The surface this nanobody covers has a hydrophobic patch rich in aromatic side chains, along with acidic aspartates and a set of arginines carried on helices. It belongs to a polymerase beta nucleotidyltransferase domain-containing protein from the Patescibacteria group.

Target sequence: MTDINQIVKNLKKYKPEKIILFGSHAWGKPNASSDVDILVVKKSKLSRRIRTAQAEKFLGALPYPVDVFVYTPGEIERRKELGDFFINLILKKGQVIYERR

Starting nanobody: QVQLQESGGGLVQPGGSLRLSCAASGFTFSDYGMSWVRQAPGEGREWVSYIRRGGSTIYYADSVKGRFTIARDNVKNTLYLLMDSLKSDDTAVYYCARQRPGFIFGYRPEDLDVWGQGTQVTVSS

Folding the sequences together gives this model.
């Protein structure tokens, strides 16, 4: 069973700006094989590959599959400026499960 | 080693249909999102459609919505594009491309890391 509170507890240690749940667990009908889709917004100068590895390390071993993506605030703004409809969909219909004040 | 090979292109009249295939090898196909991208003569590359690795999330460019259908068969490691109601504006080389790891979506060329050689679709009376 997916435990969003555990995901947030683990990822808060990474000190992200925001965590957004998207995909079937946020706006669809998840099934047993559905990944939990997580967008992490994190200020960082590291590459996307390294940021993803860091987030996965903090998530740890969970009993359900989690798809985590780590974008910087600048990368999010660039995608919005480009009219990226999927980033816009996530920002519009995604569930913000954590946000730093 | 990692390869994508498109097939199924050809010459078709306006209003006709084609089915493109993209055979994948050298990687675990079911772990990756996939896109179709096309390039008309003298134009830049235009994203056409995307399907997530699980197959349940699908998106289309506005220019092809209602006419094109993307599908995948994870047993045969094959991506498909079913094209109906073809118009002359659909004339292009069609590429299948693999979503780059760590990117949410395979919308822009920078989001894609493996490309096929392309298959020509020509819509002409």
């Amino acid at each position: 069973m997916t435990d969003i509170n555990q995901i947030v507890k683990n990822l808060k240690k990474y000190k992200p700006e925001k965590i957004i749940l998207f995909g079937s667990h946020a706006w669809g009908k998840p099934n047993a094989s559905s990944d939990v889709d997580i967008l992490v917004v994190k200020k960082s100068k590291l590459s996307r590959r390294i940021r993803t590895a860091q987030a996965e390390k903090f998530l740890g071993a969970l009993p359900y599959p989690v798809d985590v993506f780590v974008y910087t605030p600048g990368e999010i703004e660039r995608r919005k400026e480009l009219g990226d409809f999927f980033i816009n969909l996530i920002l519009k219909k995604g569930q913000v499960i954590y946000e730093r004040r | 080693q990692v390869q994508l090979q498109e097939s199924g292109g050809g010459l078709v009249q306006p209003g006709g249909s084609l089915r493109l295939s993209c055979a994948a090898s050298g990687f675990t196909f079911s772990d990756y999102g996939m896109s179709w991208v096309r390039q008309a003569p003298g134009e830049g590359r235009e994203w056409v459609s995307y399907i997530r690795r699980g197959g349940s999330t699908i998106y289309y460019a506005d220019s092809v919505k209602g006419r094109f259908t993307i599908a995948r068969d994870n047993v045969k490691n094959t991506l498909y594009l079913l094209m109906d109601s073809l118009k002359s504006d659909d004339t292009a080389v069609y590429y299948c491309a693999r979503q780059r790891p760590g990117f949410i979506f395979g919308y822009r060329p920078e989001d894609l890391d493996v490309w096929g050689q392309g298959t020509q679709v020509t819509v002409s009376s």

All structures and binding effects here come from computation, not from measurement. Residues are numbered sequentially along each chain, not by an antibody scheme. Each mutant is compared with the parent sequence, the best design up to that point, and every substitution is in the binder.

## Mutant 1: I104P

Q: In CDR3, I104 rests against target F22, L39, F69, Y71, F86 and I90, and its backbone hydrogen-bonds to Y71. Is predicted binding preserved, improved or reduced following I104P?

A: Greatly reduced, so the parent stays. No reliable bound structure emerges. Proline is shorter and lacks a backbone NH, so it probably disturbs both packing and backbone geometry.

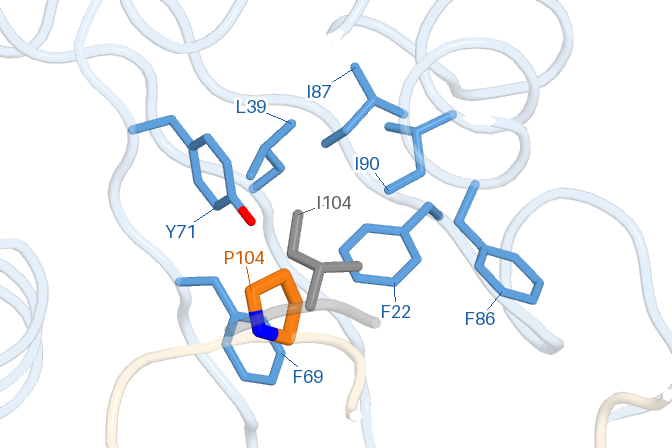
I104P near target F22, L39, F69, Y71, F86 and I90, with the old side chain gray, the new one orange and target residues blue. Dashes in these pictures mark polar contacts in a single prediction; only those that persist from model to model count as bonds in the text.

## Mutant 2: F103H

Q: F103 in CDR3 lies against target R48. How does F103H affect the computed thermodynamic favourability of binding?

A: It goes up, and H103 is carried forward. Histidine keeps the packing on R48 and adds a hydrogen bond to it. A compact polar ring may suit this site, though the bond itself need not be the cause.

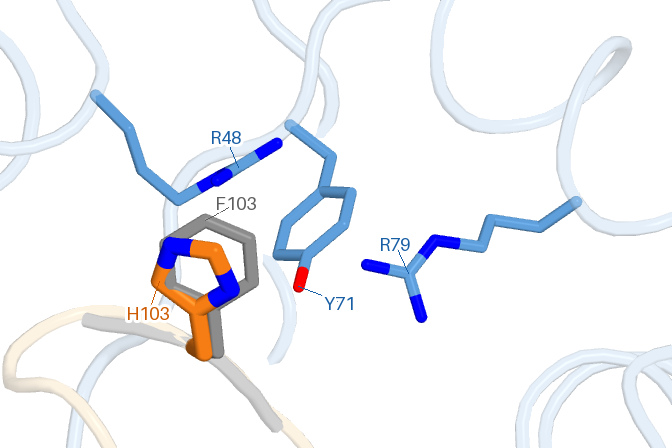
F103H beside target R48, Y71 and R79.

## Mutant 3: T57E+G102M

Q: T57 in CDR2 has no lasting target contact, and G102 in CDR3 only grazes target R48, T52, F69 and Y71. I'm curious: is T57E+G102M predicted to hold the target more firmly than the parent sequence does?

A: Yes, more firmly, and both substitutions are kept. E57 meets target G23 and hydrogen-bonds to W27 and the S24 backbone, while M102 lies along target R48, R49 and T52. Both plausibly use vacant surface, but this mutant cannot divide the credit.

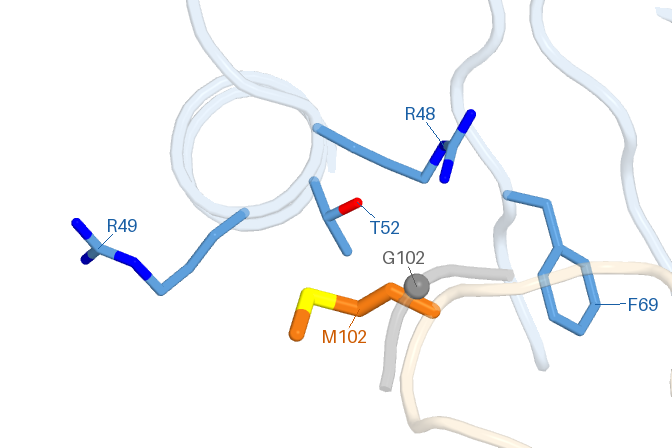
G102M with target R48, R49, T52 and F69.

## Mutant 4: I104P

Q: I104 now touches target F22, L39, F69, Y71 and I90, keeping its backbone bond to Y71. Would ordering I104P be expected to give me a better binder than I have now?

A: No, a worse one, so isoleucine stays. Proline retains much of the hydrophobic patch but loses target L39 and the Y71 hydrogen bond. Those losses seem to outweigh new contacts from binder W47 and Y50 to target F86.

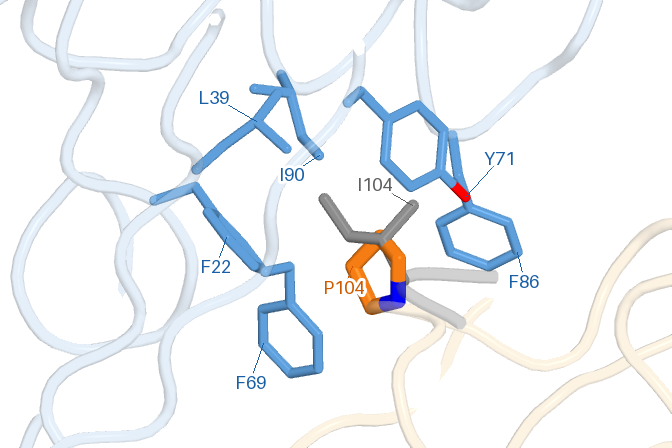
I104P among target F22, L39, F69, Y71 and I90.

## Mutant 5: F105W

Q: F105 in CDR3 contacts target Y71, R79, F86 and I87. Can F105W be regarded as beneficial for modelled engagement of the target?

A: No, it is inconsequential and is not adopted. Tryptophan touches only target F86, and binder W47 and Y107 lose target F85. The thinner contacts do not explain the even result.

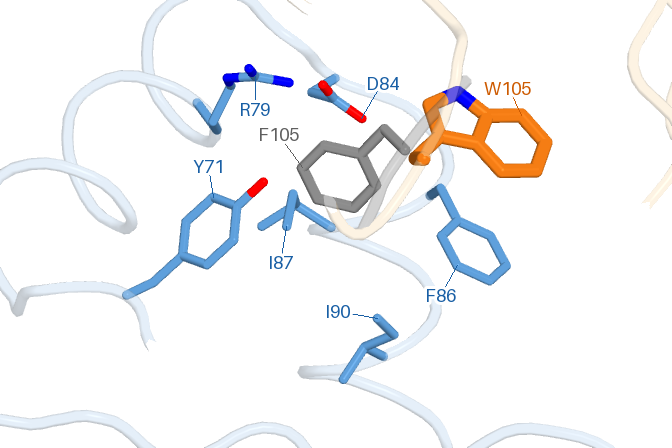
F105W near target Y71, R79, F86 and I87.

## Mutant 6: D111S

Q: D111 in CDR3 forms a salt bridge with target R79. Does D111S strengthen predicted binding?

A: No, it gets far weaker, and aspartate remains. The mutant cannot be placed on the target with confidence. Neutral serine cannot balance the arginine's charge, which suggests that this pairing helps anchor the loop.

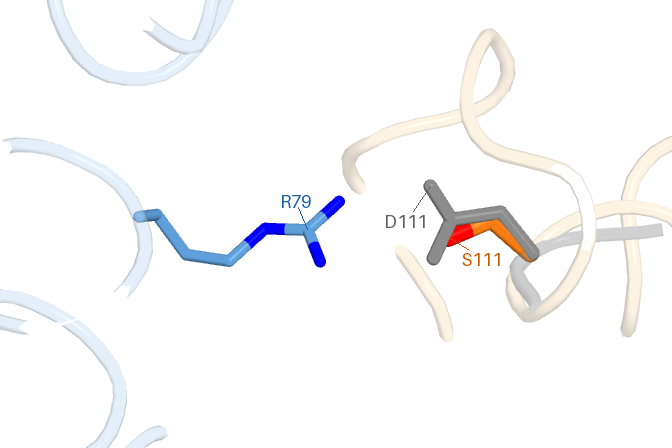
D111S beside target R79.

## Mutant 7: E57T

Q: E57 touches target G23 and hydrogen-bonds to W27 and the S24 backbone. Is computed binding preserved, improved or reduced following the reversion E57T?

A: Reduced, so glutamate stays. Threonine only brushes target S24 and D37, probably lacking the reach for those hydrogen bonds. Because binder M102 is unchanged, this isolates a contribution from E57.

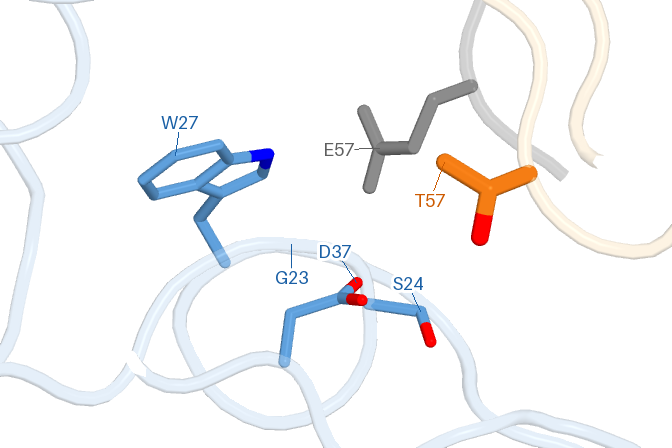
E57T with target G23, S24, W27 and D37.

## Mutant 8: R52S+R108K

Q: R52 in CDR2 forms salt bridges with target D37 and D67, and R108 in CDR3 leans on target L82. How is the predicted favourability of binding affected by R52S+R108K?

A: It goes down sharply, and neither substitution is kept. There is no dependable complex to inspect. Lost charge pairing is a tempting explanation, but with both positions changed, neither can be blamed alone.

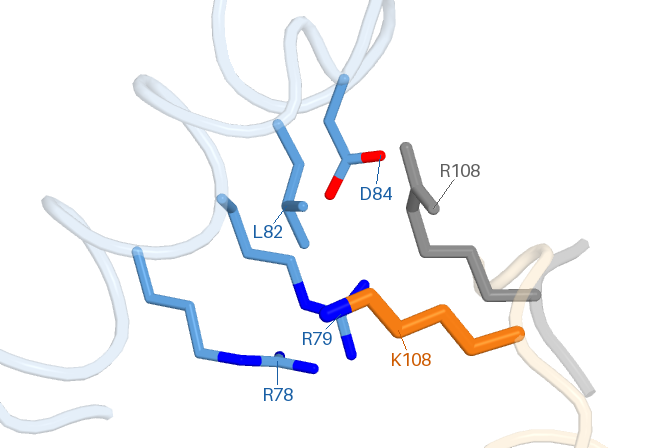
R108K, overlaid on the parent's pose, with target R78, R79, L82 and D84.

## Mutant 9: Y59T

Q: Y59 in CDR2 sits against target F85, F86 and L89. I would appreciate your insight: does Y59T leave the target more firmly bound in the prediction?

A: No, far less firmly, so tyrosine is retained. The mutant's position on the target is uncertain. Threonine is probably too small to cover the hydrophobic helix face that the aromatic ring spans.

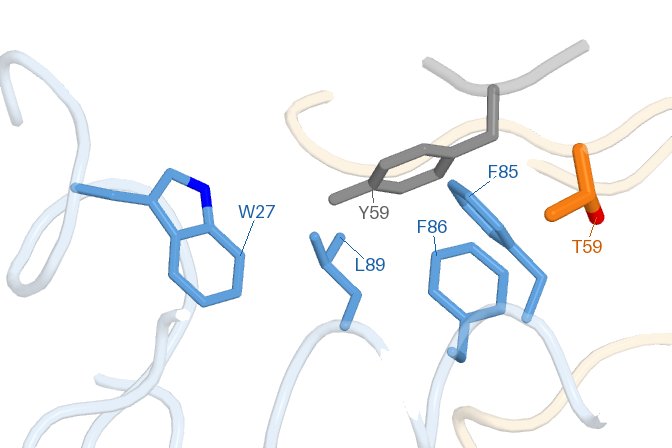
Y59T near target W27, F85, F86 and L89.

## Mutant 10: D111F

Q: D111 still pairs with target R79. Should I expect a better binder if I order D111F?

A: No, a far worse one is predicted, with no trustworthy bound arrangement, and the parent stands. A large hydrophobic residue fares as poorly as small polar serine, which points to the missing negative charge.

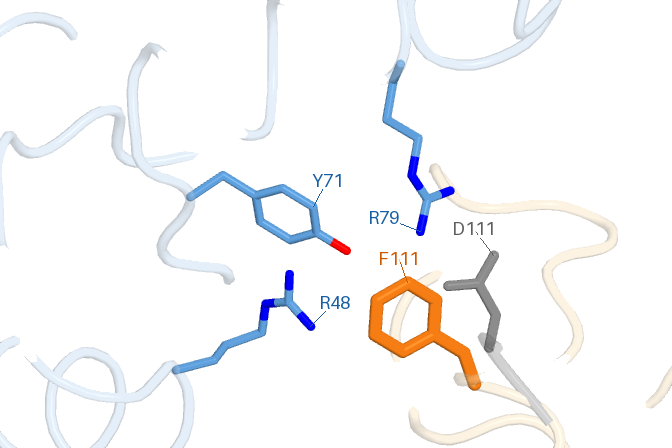
D111F, overlaid on the parent's pose, with target R48, Y71 and R79.

## Mutant 11: R108Y

Q: R108 rests on target L82. Does R108Y count as beneficial for predicted engagement?

A: No, it makes little difference, and arginine stays. Tyrosine touches target L82 and D84 and hydrogen-bonds to the L82 backbone. Meanwhile binder Y107 loses its hydrogen bond to target D84, so gains and losses may cancel.

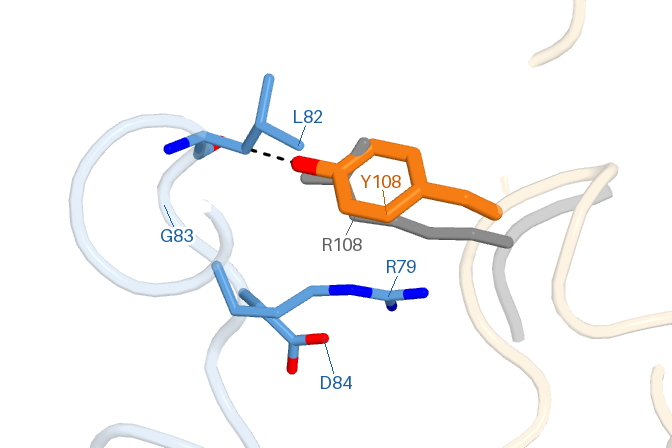
R108Y beside target R79, L82, G83 and D84.

## Mutant 12: R52N

Q: Binder R52 pairs with target D37 and D67. Does R52N strengthen modelled binding?

A: No, it stays about the same, and the parent is unchanged. Asparagine makes no persistent target contact, so these salt bridges appear dispensable, perhaps because burying the charges costs what pairing them returns. Their loss alone is therefore unlikely to explain R52S+R108K.

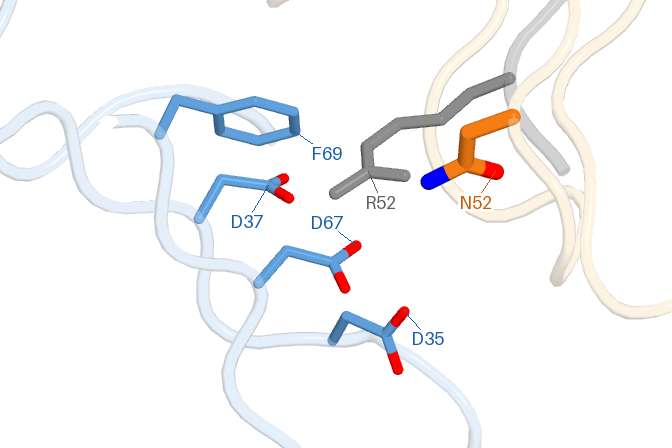
R52N with target D35, D37, D67 and F69.

## Mutant 13: M102Y

Q: M102 lies along target R48, R49 and T52. Following M102Y, is predicted binding preserved, improved or reduced?

A: Improved, and Y102 joins the parent sequence. It touches the same residues, so its partners alone do not explain the gain. A broad, rigid ring may fit against arginines better than flexible methionine does.

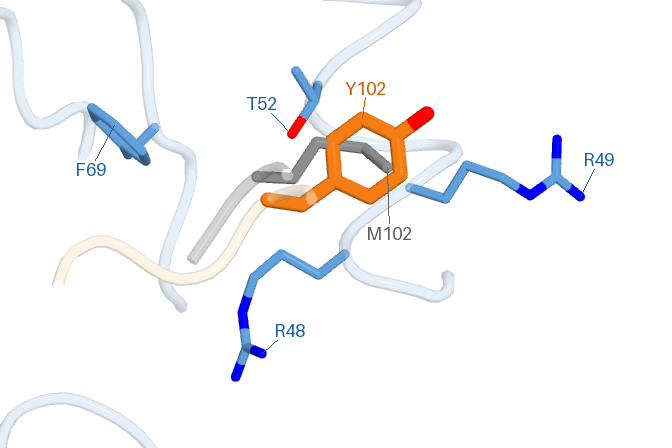
M102Y near target R48, R49, T52 and F69.

## Mutant 14: I104P

Q: In this parent, I104 contacts target F22, L39, F69, Y71, F86 and I90, with its backbone bonded to Y71. What does I104P do to the computed favourability of binding?

A: It goes down steeply, and isoleucine remains. Target L39, F86 and the backbone bond all drop out of this position's contacts. Binder H103 gains a hydrogen bond to target Y71, apparently a poor replacement.

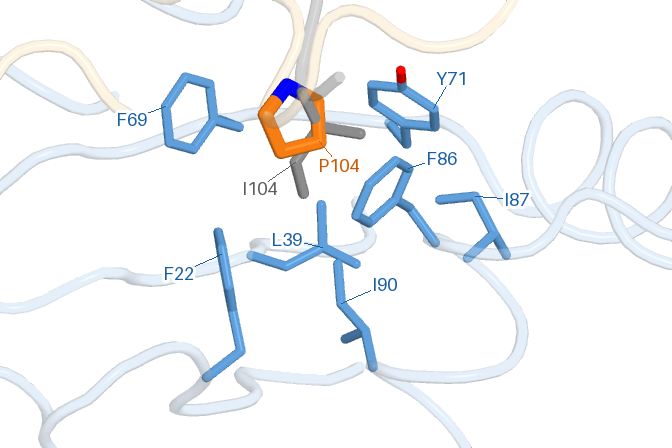
I104P among target F22, L39, F69, Y71, F86 and I90.

## Mutant 15: H103Y

Q: H103 presses against target R48 and hydrogen-bonds to it. I wonder whether H103Y is predicted to leave the target bound more firmly than the parent sequence does?

A: No, less firmly, so histidine stays. Tyrosine keeps both kinds of contact, so a hydrogen bond to R48 is evidently not sufficient. The larger ring may fit less well, but the contacts do not settle this.

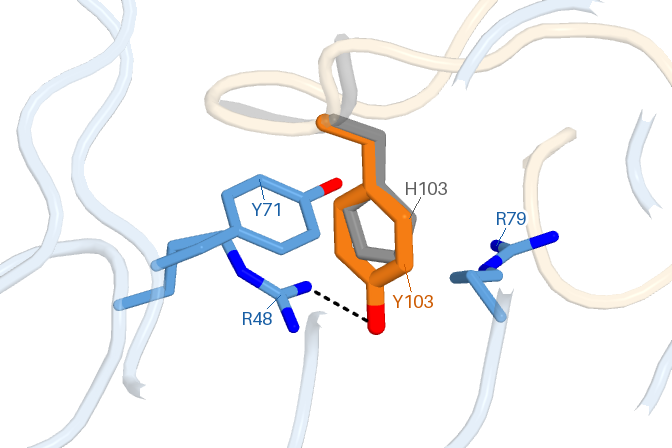
H103Y beside target R48, Y71 and R79.

## Mutant 16: Y107S+R108L

Q: In CDR3, Y107 touches target D84 and F85, and R108 touches target L82. Would ordering Y107S+R108L give me a better predicted binder?

A: Yes, a better one, and both substitutions are carried forward. S107 hydrogen-bonds to target D84 and the F85 backbone and contacts F85 and F86. L108 lies against target R79, L82 and D84, while binder W47 and Y50 now reach target F86. Less bulk and less positive charge near target R79 may allow a closer fit, though neither substitution is tested alone.

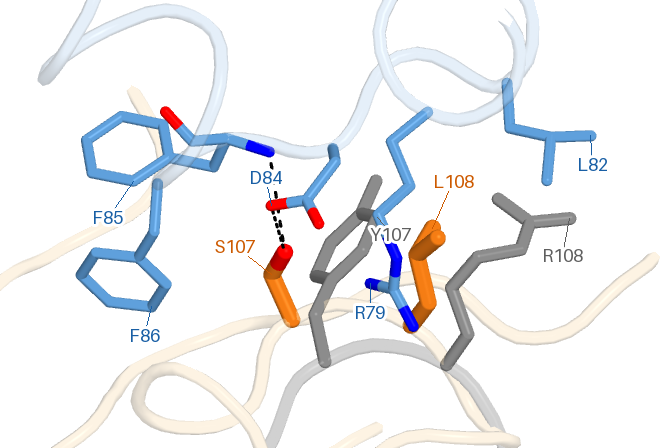
Y107S+R108L with target R79, L82, D84, F85 and F86.

## Mutant 17: F105H

Q: F105 now sits against target F22 and F86. Can F105H be considered beneficial for computed engagement?

A: No, it is detrimental, and phenylalanine stays. Histidine trades target F22 for F85, and binder W47 and Y50 lose target F86. A polar ring probably suits this hydrophobic spot less well than phenylalanine or tryptophan.

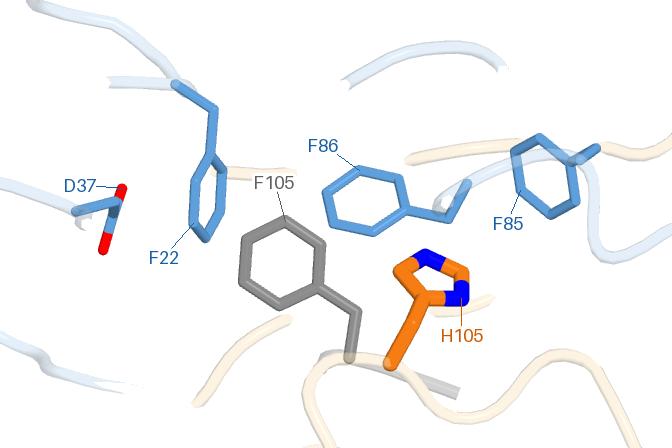
F105H near target F22, D37, F85 and F86.

## Mutant 18: I104P

Q: I104 meets target F22, L39, F69, Y71 and I90 and retains its backbone bond to Y71. Does I104P strengthen predicted binding in this parent?

A: No, it gets far weaker, and the substitution is discarded. Proline reaches only target F22, F69 and Y71, without the hydrogen bond. Binder F105 picks up target I90, but that seems unable to compensate.

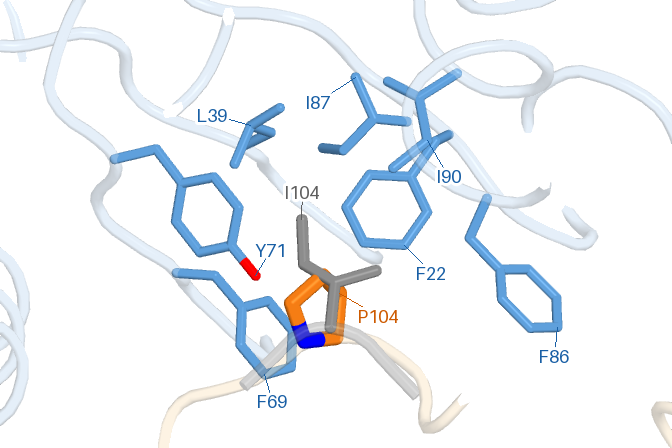
I104P with target F22, L39, F69, Y71 and I90.

## Mutant 19: H103F

Q: H103 still touches and hydrogen-bonds to target R48. Is modelled binding preserved, improved or reduced following the reversion H103F?

A: Preserved, and the parent keeps histidine. Phenylalanine gives up the hydrogen bond but contacts target R79 as well as R48, possibly an even trade. Histidine's earlier advantage seems to depend on the surrounding sequence.

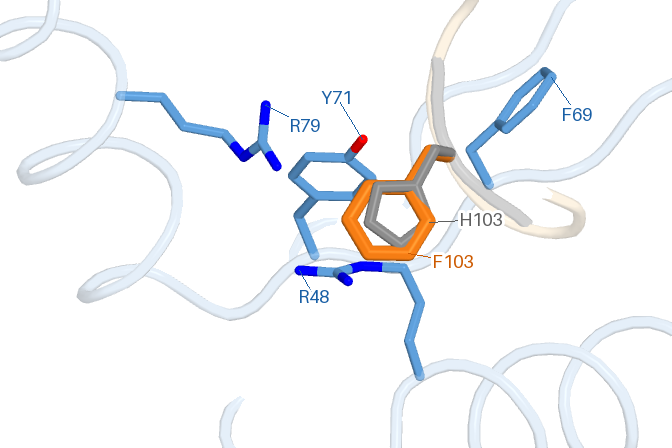
H103F beside target R48, F69, Y71 and R79.

## What the target asks of a binder

The best design is mutant 16, which carries T57E+G102Y+F103H+Y107S+R108L relative to the start. It is predicted to bind far better than the starting nanobody, and its interface is modelled with confidence.

Final sequence: QVQLQESGGGLVQPGGSLRLSCAASGFTFSDYGMSWVRQAPGEGREWVSYIRRGGSEIYYADSVKGRFTIARDNVKNTLYLLMDSLKSDDTAVYYCARQRPYHIFGSLPEDLDVWGQGTQVTVSS

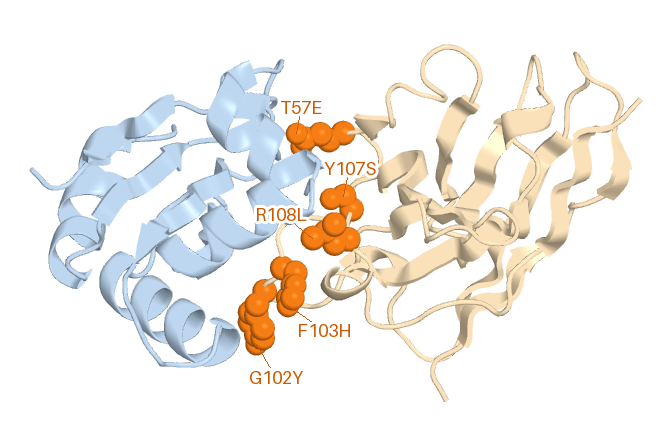
The whole final complex, with the target pale blue, the binder pale orange and side chains that differ from the start as orange spheres.

The predictions favour an interface built on binder I104, Y59 and D111. These supply a branched hydrophobe in the patch around target F22, L39 and F69 with a backbone able to bond to Y71, an aromatic ring over target F85, F86 and L89, and a negative charge facing target R79.

Around that core, they favour glutamate at binder position 57 to reach target S24, tyrosine at 102 against target R48 and R49, and serine at 107 together with leucine at 108. Position 105 accepts phenylalanine or tryptophan, and 103 takes histidine or, in the final setting, phenylalanine. Binder R52 can give way to asparagine, while the salt bridges of binder R53 and E110 remain untested.

The changes to avoid, by these predictions, are proline at 104, removal of the charge at 111, threonine at 57 or 59, histidine at 105, tyrosine at 103, and the combination R52S+R108K.